# Fitting a nanobody to a bacterial hydrolase

The target was a zinc-dependent hydrolase from Bacillota, possibly just one domain of the enzyme. The site centred on a helix whose greasy Val40 and Leu41 lay among the charged Asp33, Glu37, Lys44 and Glu47. A strand and loop bordered it on one side, and a second helix on the other.

Target sequence: MIVVVSINMKEFKIAAGPDIISRGFVYMRESGDLISEAQVLISKHLEKVLERKTNQWSEIKNEITETLAPFLYERTKRRPMILPIIMEI

Starting nanobody: QVQLVESGGGLAKPGGSLRLSCVATGTSIKNAILGWYRQAPGKDRELVAEILTGTSTSYADSVKGRFTISRDDAKNAVYLQMSDLKSEDTAVYYCNIFKLERIRGRLRPASYWGQGTRVTVSS

Predicted starting complex, target first:
């Protein structure tokens, strides 16, 4: 499962995303709502991290994983590999 | 245009109860994170309660066990049941919607706020 987010590091704001790319997982029942819920949840947690004005990309990537993994497990009982990709603009 | 209409505020006595309501128009609360915030005179705005798209909720320590947030996606509404009210609960209470909106193919965060409803708890 790939999570792509574009971040303006000068303003510490999400510029685009998160976009979630998943094969196989997309075919789960109600996966459309699941992905939309995950996107909103990740975005809210990332905005909180960015309010600290961090320059550490590892902190941003860790927040994505630490948010998404428990959410997916609670809803699906699965632990897919999560690959966060940060695009700086 | 998005509007959040809050209601249910007012005067209460200590130990009393109030139920706040927030009805959204111009946007759906489906797949959104909903929250109630409050701001007492001379203090910063603080998160009181938050509810995700499911039943997952979070509360400030000062209201845990006394307040309950709920949502009704069919009515496009979020609620805050306040019980065992205390004088320190006196504040203006704000409804918040946090969601993503797709603009020209890109997802962007959007946060919407109500105008606030005043809650006063006094003897």
């Amino acid at each position: 499962m790939i999570v792509v987010v574009s971040i303006n590091m000068k303003e510490f704001k999400i510029a685009a995303g998160p976009d979630i790319i998943s094969r196989g997982f997309v075919y789960m029942r109600e996966s459309g709502d699941l992905i939309s819920e995950a996107q909103v949840l990740i975005s809210k947690h990332l905005e909180k991290v960015l309010e600290r004005k961090t320059n550490q990309w590892s902190e941003i990537k860790n927040e994505i994983t630490e948010t998404l993994a428990p959410f997916l497990y609670e809803r699906t009982k699965r632990r897919p590999m999560i690959l966060p990709i940060i695009m700086e603009i | 245009q998005v509007q959040l209409v809050e209601s249910g505020g007012g005067l209460a006595k200590p130990g009393g109860s109030l139920r706040l309501s927030c009805v959204a128009t111009g946007t759906s609360i489906k797949n959104a994170i909903l929250g109630w915030y409050r701001q007492a005179p001379g203090k910063d705005r603080e998160l009181v309660a938050e509810i995700l798209t499911g039943t997952s909720t979070s509360y400030a320590d000062s209201v845990k066990g006394r307040f309950t947030i709920s949502r009704d996606d069919a009515k496009n509404a979020v609620y805050l049941q306040m019980s065992d009210l205390k004088s320190e609960d006196t504040a203006v209470y704000y409804c918040n919607i946090f969601k993503l909106e797709r603009i020209r193919g890109r997802l962007r965060p959007a946060s919407y706020w109500g105008q606030g409803t005043r809650v006063t708890v006094s003897s």

Residues are numbered sequentially along each chain, without an antibody numbering scheme. All structures and outcomes here came from a prediction model, and none was measured in a lab.

Each step changed the nanobody and was compared with the reference, the best design up to that point. At first, that was the starting sequence.

## The central helix and CDR3

The first step changed Phe98 to Leu and Arg108 to Val, and was predicted to impair binding. Phe98 had stretched across the target's Val40, Ser43, Lys44 and Glu47, while Arg108 only grazed the strand at Ile14 and Ala15. The model could not place the variant reliably. Leucine may have covered the helix less well than a flat ring, though the two substitutions were not separated.

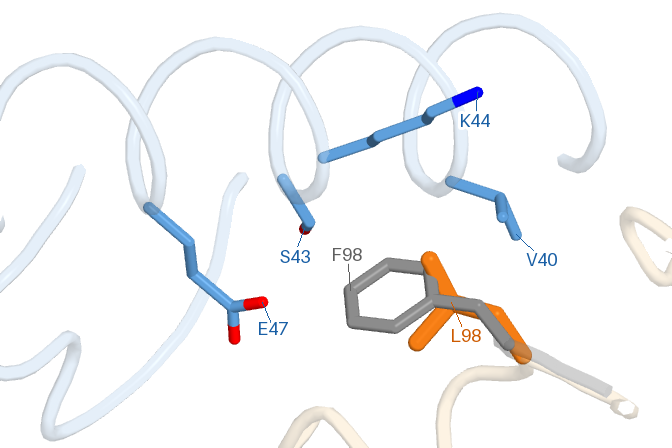
Phe98 to Leu beside the target's Val40, Ser43, Lys44 and Glu47, with the old side chain gray, the new one orange and target residues blue. Only one of the repeated predictions is pictured each time, with dashes for its possible hydrogen bonds; a bond that most other predictions lack is treated as absent in the text.

With Asn31 to Tyr and Phe98 to Glu, the nanobody was predicted to bind more weakly. Asn31, in CDR1, had rested on the target's Ser36, and the variant had no dependable pose. A glutamate at 98 would bring negative charge near the target's Val40 and Glu47, a plausible penalty, but the bulky tyrosine could also have contributed.

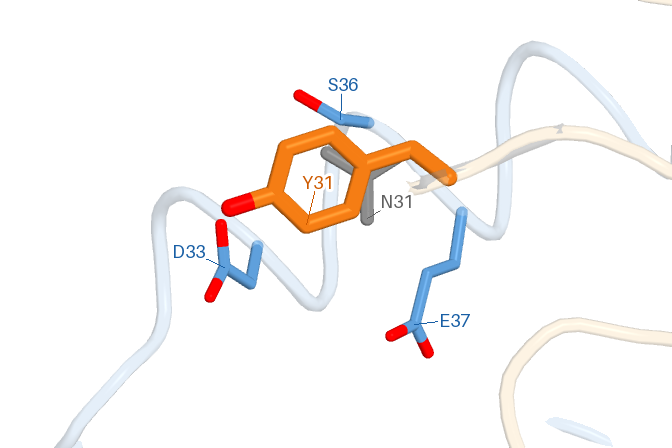
Asn31 to Tyr, overlaid on the reference pose near the target's Asp33, Ser36 and Glu37.

Arg102 to Lys left predicted binding about the same. Neither side chain made steady contact with the target, and the positive charge was preserved. Nearby, the nanobody's Leu100 lost touch with the target's Ser43 at no apparent cost.

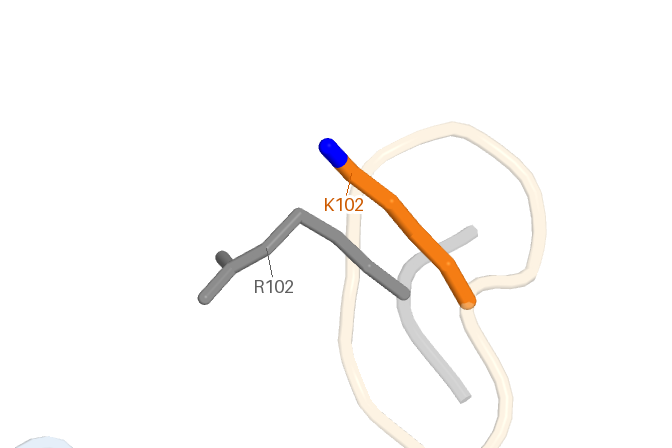
Arg102 to Lys, with no target residue close enough to show.

Ala110 to Leu also made little difference to predicted binding. The larger side chain found no lasting partner, just as alanine had not, and Leu100 again slipped off the target's Ser43. The reference stayed unchanged.

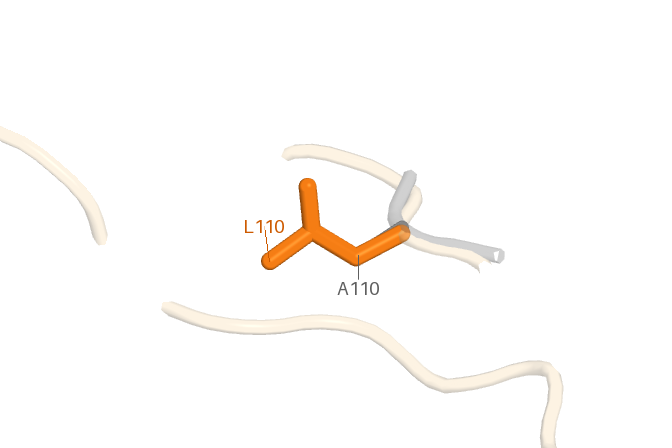
Ala110 to Leu, with no target residue within drawing range.

## Along the helix, from Glu37 to Glu47

Pairing Thr53 to Asp with Leu100 to Phe was predicted to diminish binding. Thr53, in CDR2, had leaned on the target's Glu37, and Leu100 on Gln39, Val40 and Ser43. No convincing complex emerged. Repulsion between aspartate and Glu37 could explain this, as could crowding by the new ring.

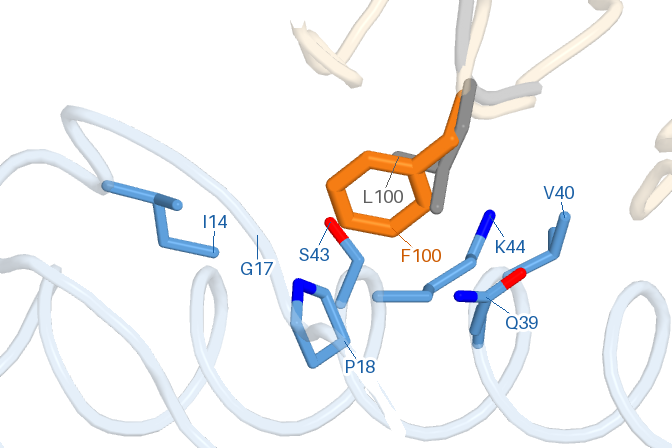
Leu100 to Phe, superimposed on the reference pose with the target's Gln39, Val40 and Ser43 among its neighbours.

Pro109 to Thr had essentially no effect on predicted binding. Threonine kept proline's packing against the target's Glu47 and added a hydrogen bond to it. The nanobody's framework Tyr37 gained a hydrogen bond to the target's Lys44, while Leu100 lost Ser43. Exposed hydrogen bonds often bring little because they replace bonds to water, which may have been the case here.

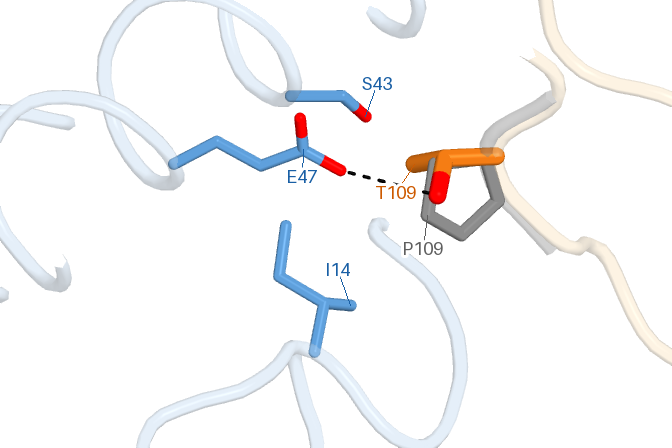
Pro109 to Thr next to the target's Ile14, Ser43 and Glu47.

Gly54 to Asp together with Pro109 to Tyr made the nanobody less likely to bind, by the model. Gly54 had just brushed the target's Arg75, and Pro109 had sat against Glu47. The variant's pose was too uncertain to read. Losing glycine's backbone freedom and fitting a large ring at 109 were both possible costs.

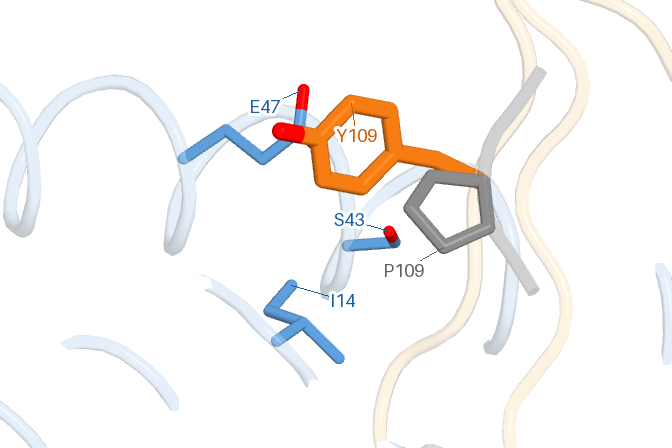
Pro109 to Tyr, laid onto the reference pose by the target's Ile14, Ser43 and Glu47.

Thr53 to Tyr with Gly54 to Asp was predicted to weaken binding, again without a trustworthy pose. The original small residues had lain by the target's Glu37 and Arg75. Aspartate might seem a match for that arginine, but the acidic Glu37 and Glu74 were nearby too, and the turn may have lacked room for larger side chains.

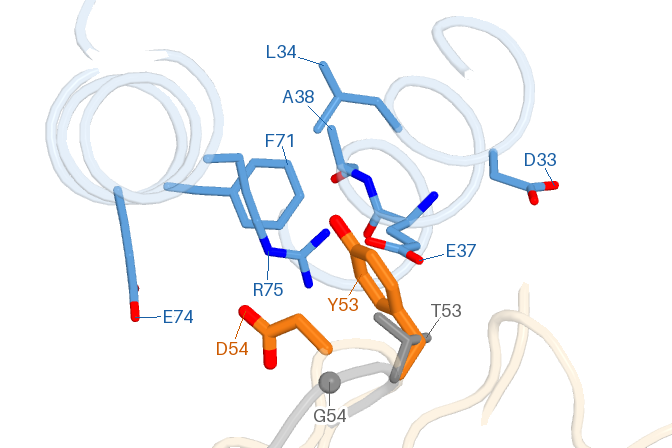
Thr53 to Tyr and Gly54 to Asp on the reference pose, with target residues including Glu37, Glu74 and Arg75.

In CDR1, Lys30 to Leu and Ile33 to Phe were predicted to impair binding. Lys30 had formed a salt bridge with the target's Asp33, and the nanobody's Ile33 had nestled against Val40, Leu41 and Lys44. The model found no reliable arrangement for the variant. Leucine could not keep the salt bridge, and phenylalanine may have been too big for the spot. The starting design remained the reference.

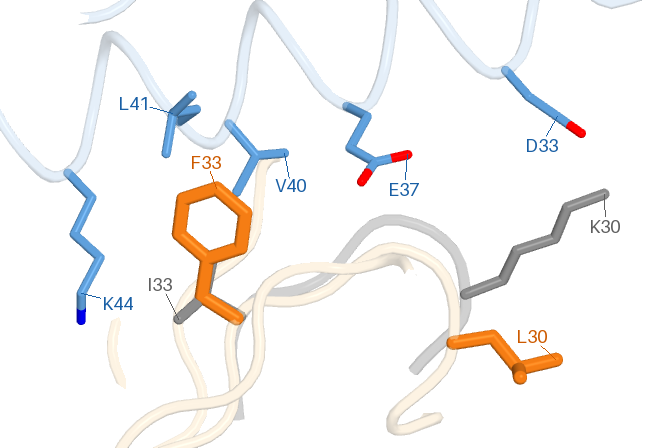
Lys30 to Leu and Ile33 to Phe facing the target's Asp33, Val40, Leu41 and Lys44.

Arg108 to Ile combined with Pro109 to Arg was predicted to improve binding, and became the reference. Where proline had simply touched the target's Glu47, arginine formed a salt bridge with it, hydrogen-bonded to the side chain and backbone of Ser43, and lay against Ile14. Ile108 only skimmed Ala15, and the nanobody's Phe98 lost contact with Glu47. The charge pairing offered an appealing explanation, but neither substitution was tested alone.

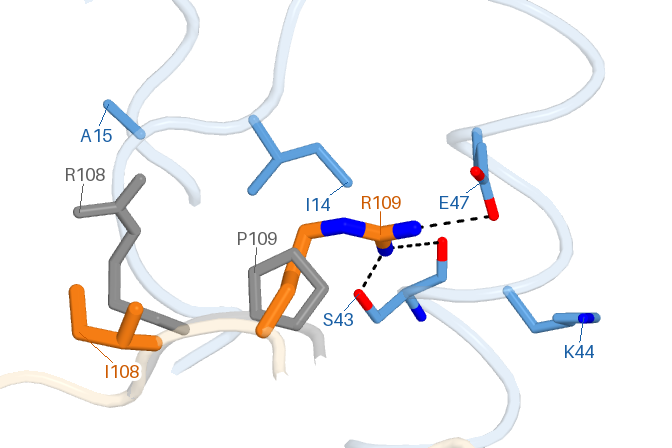
Arg108 to Ile and Pro109 to Arg near the target's Ile14, Ala15, Ser43 and Glu47.

## CDR2 and the second helix

Ser56 to Phe was predicted to boost binding greatly. Serine had made no steady contact, whereas the ring settled against the target's Leu41, Phe71 and Glu74. The nanobody's Leu52 gained contact with Glu37 and Phe71, and its Thr55 hydrogen-bonded to Glu74. Meanwhile, Thr53 left the target's Glu37 and Leu107 left Gly17.

This lone substitution could take the credit, probably because it buried a hydrophobic patch between the two helices. It was carried forward.

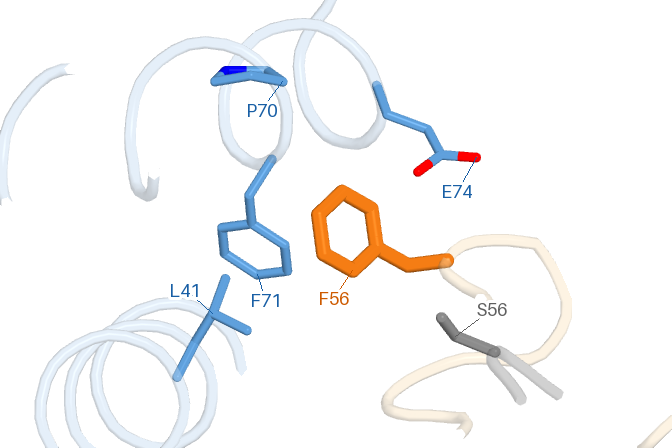
Ser56 to Phe beside the target's Leu41, Pro70, Phe71 and Glu74.

Phe56 to Trp, with Arg109 returned to Pro, was predicted to bind more tightly still and became the reference. Tryptophan kept the target's Leu41 and Phe71 but not Glu74. Proline gave up the salt bridge while packing against Ile14 and Glu47. In CDR3, Arg106 reached the target's Ala16, and Leu107 regained its packing and backbone hydrogen bond with Gly17. The nanobody's Asn31 and Leu100 lost contact with Glu37 and Ser43, respectively. Whichever substitution drove the gain, the salt bridge at 109 was evidently dispensable in this setting.

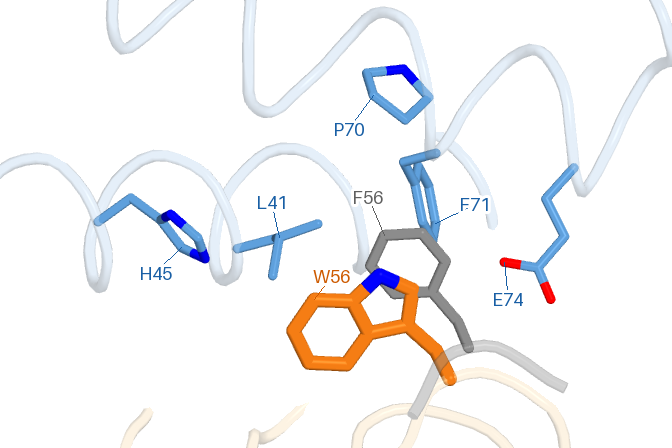
Phe56 to Trp among the target's Leu41, His45, Pro70, Phe71 and Glu74.

Leu52 to Pro plus Phe98 to Gly was predicted to impair binding severely. Leu52 had been touching the target's Glu37, Leu41 and Phe71, and Phe98 had covered the helix from Val40 to Glu47. The variant could not be positioned with confidence. Stripping away both hydrophobic side chains probably hollowed out the interface, and proline may also have distorted CDR2.

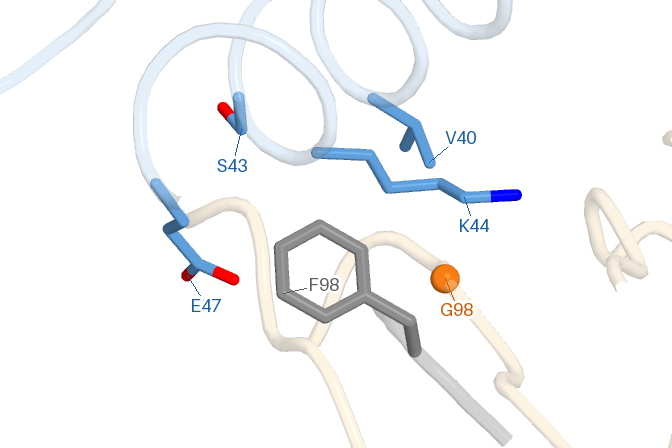
Phe98 to Gly opposite the target's Val40, Ser43, Lys44 and Glu47.

## The Gly17 loop and both helices

Trp56 to Leu with Leu107 to Phe left predicted binding roughly level, so the reference stood. Leu56 still met the target's Leu41 and Phe71. Phe107 preserved the packing and backbone bond at Gly17 and also reached Gln39. The nanobody's Asn31 picked up the target's Asp33 and Glu37, while Leu52 lost Phe71 and Pro109 lost Glu47. Both positions seemed to accept other sizeable hydrophobic residues, although opposing effects could have cancelled.

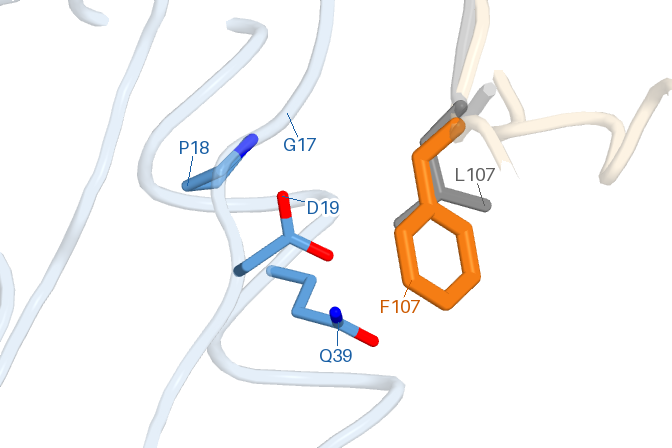
Leu107 to Phe by the target's Gly17, Pro18, Asp19 and Gln39.

After Thr55 to His and Leu107 to Ser, the design was less likely to bind, by the model. Position 55 only grazed the target's Glu74, before and after. Ser107, however, lost the packing and backbone bond with Gly17 and merely brushed the loop, and the nanobody's Arg106 came off Ala16. A large side chain at 107 may have helped hold the backbones together, though histidine's share was unknown.

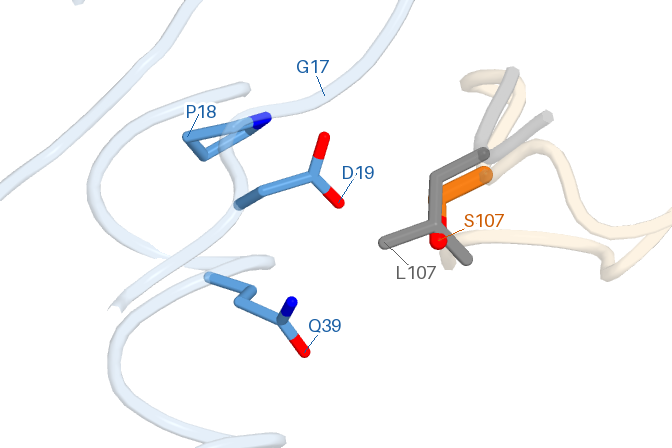
Leu107 to Ser alongside the target's Gly17, Pro18, Asp19 and Gln39.

Leu52 to Phe and Ile108 to Val were predicted to diminish binding sharply. Phe52 kept the target's Glu37 and Leu41 but traded Phe71 for Val40. The target's Lys44 lost both its salt bridge to the nanobody's Glu50 and its hydrogen bond to Tyr37. Since position 108 only skimmed Ala15 either way, the likelier cause was the ring at 52 disturbing the fit against the helix.

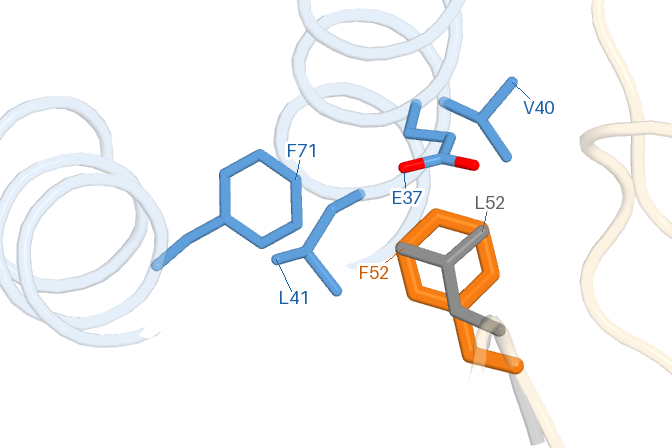
Leu52 to Phe against the target's Glu37, Val40, Leu41 and Phe71.

With Asn31 to Thr and Pro109 to Tyr, the nanobody was predicted to bind far more weakly. Asn31 had rested on the target's Ser36, and Pro109 on Ile14 and Glu47, but the variant yielded no credible pose. Each position had featured in an earlier setback, always with a partner, so the blame could not be assigned.

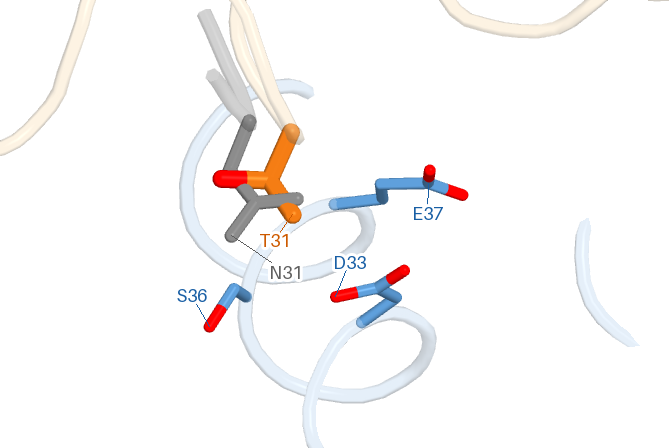
Asn31 to Thr near the target's Asp33, Ser36 and Glu37.

## What this target wants from a binder

The best design came from step 12 and differed from the start only by Ser56 to Trp and Arg108 to Ile. It had a confidently modelled interface and was predicted to bind far more tightly than the starting nanobody.

Final nanobody: QVQLVESGGGLAKPGGSLRLSCVATGTSIKNAILGWYRQAPGKDRELVAEILTGTWTSYADSVKGRFTISRDDAKNAVYLQMSDLKSEDTAVYYCNIFKLERIRGRLIPASYWGQGTRVTVSS

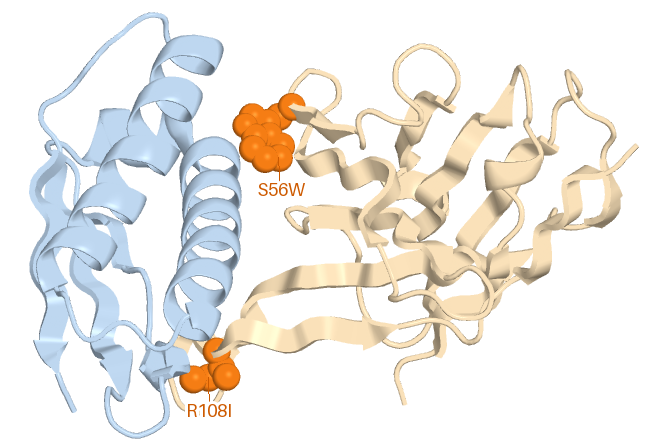
The final complex, with the target pale blue, the nanobody pale orange and side chains that differ from the start as orange spheres.

The predictions favored hydrophobic cover for the target's Val40, Leu41 and Phe71. The clearest lesson was a large nonpolar side chain at binder position 56, where Phe, Trp and Leu all reached Leu41 and Phe71. The binder's Ile33, Leu52, Phe98 and Leu100 completed that core, and every pair of substitutions that altered one of them was predicted to impair binding.

Around the core, the favored designs kept complementary polar groups: the binder's Lys30 for the target's Asp33, and its Glu50 and Tyr37 for Lys44. Leu or Phe at binder position 107 supported the backbone bond to Gly17, while Pro, Thr and Arg were all accommodated at 109.

The predictions argued against shrinking Phe98, putting Pro or Phe at 52, enlarging 33 or 100, or introducing Asp at 53 or 54, Ser at 107 or Tyr at 109. They also favored leaving Asn31 alone. All these cautions came from paired substitutions, so they were less certain than the gain at position 56.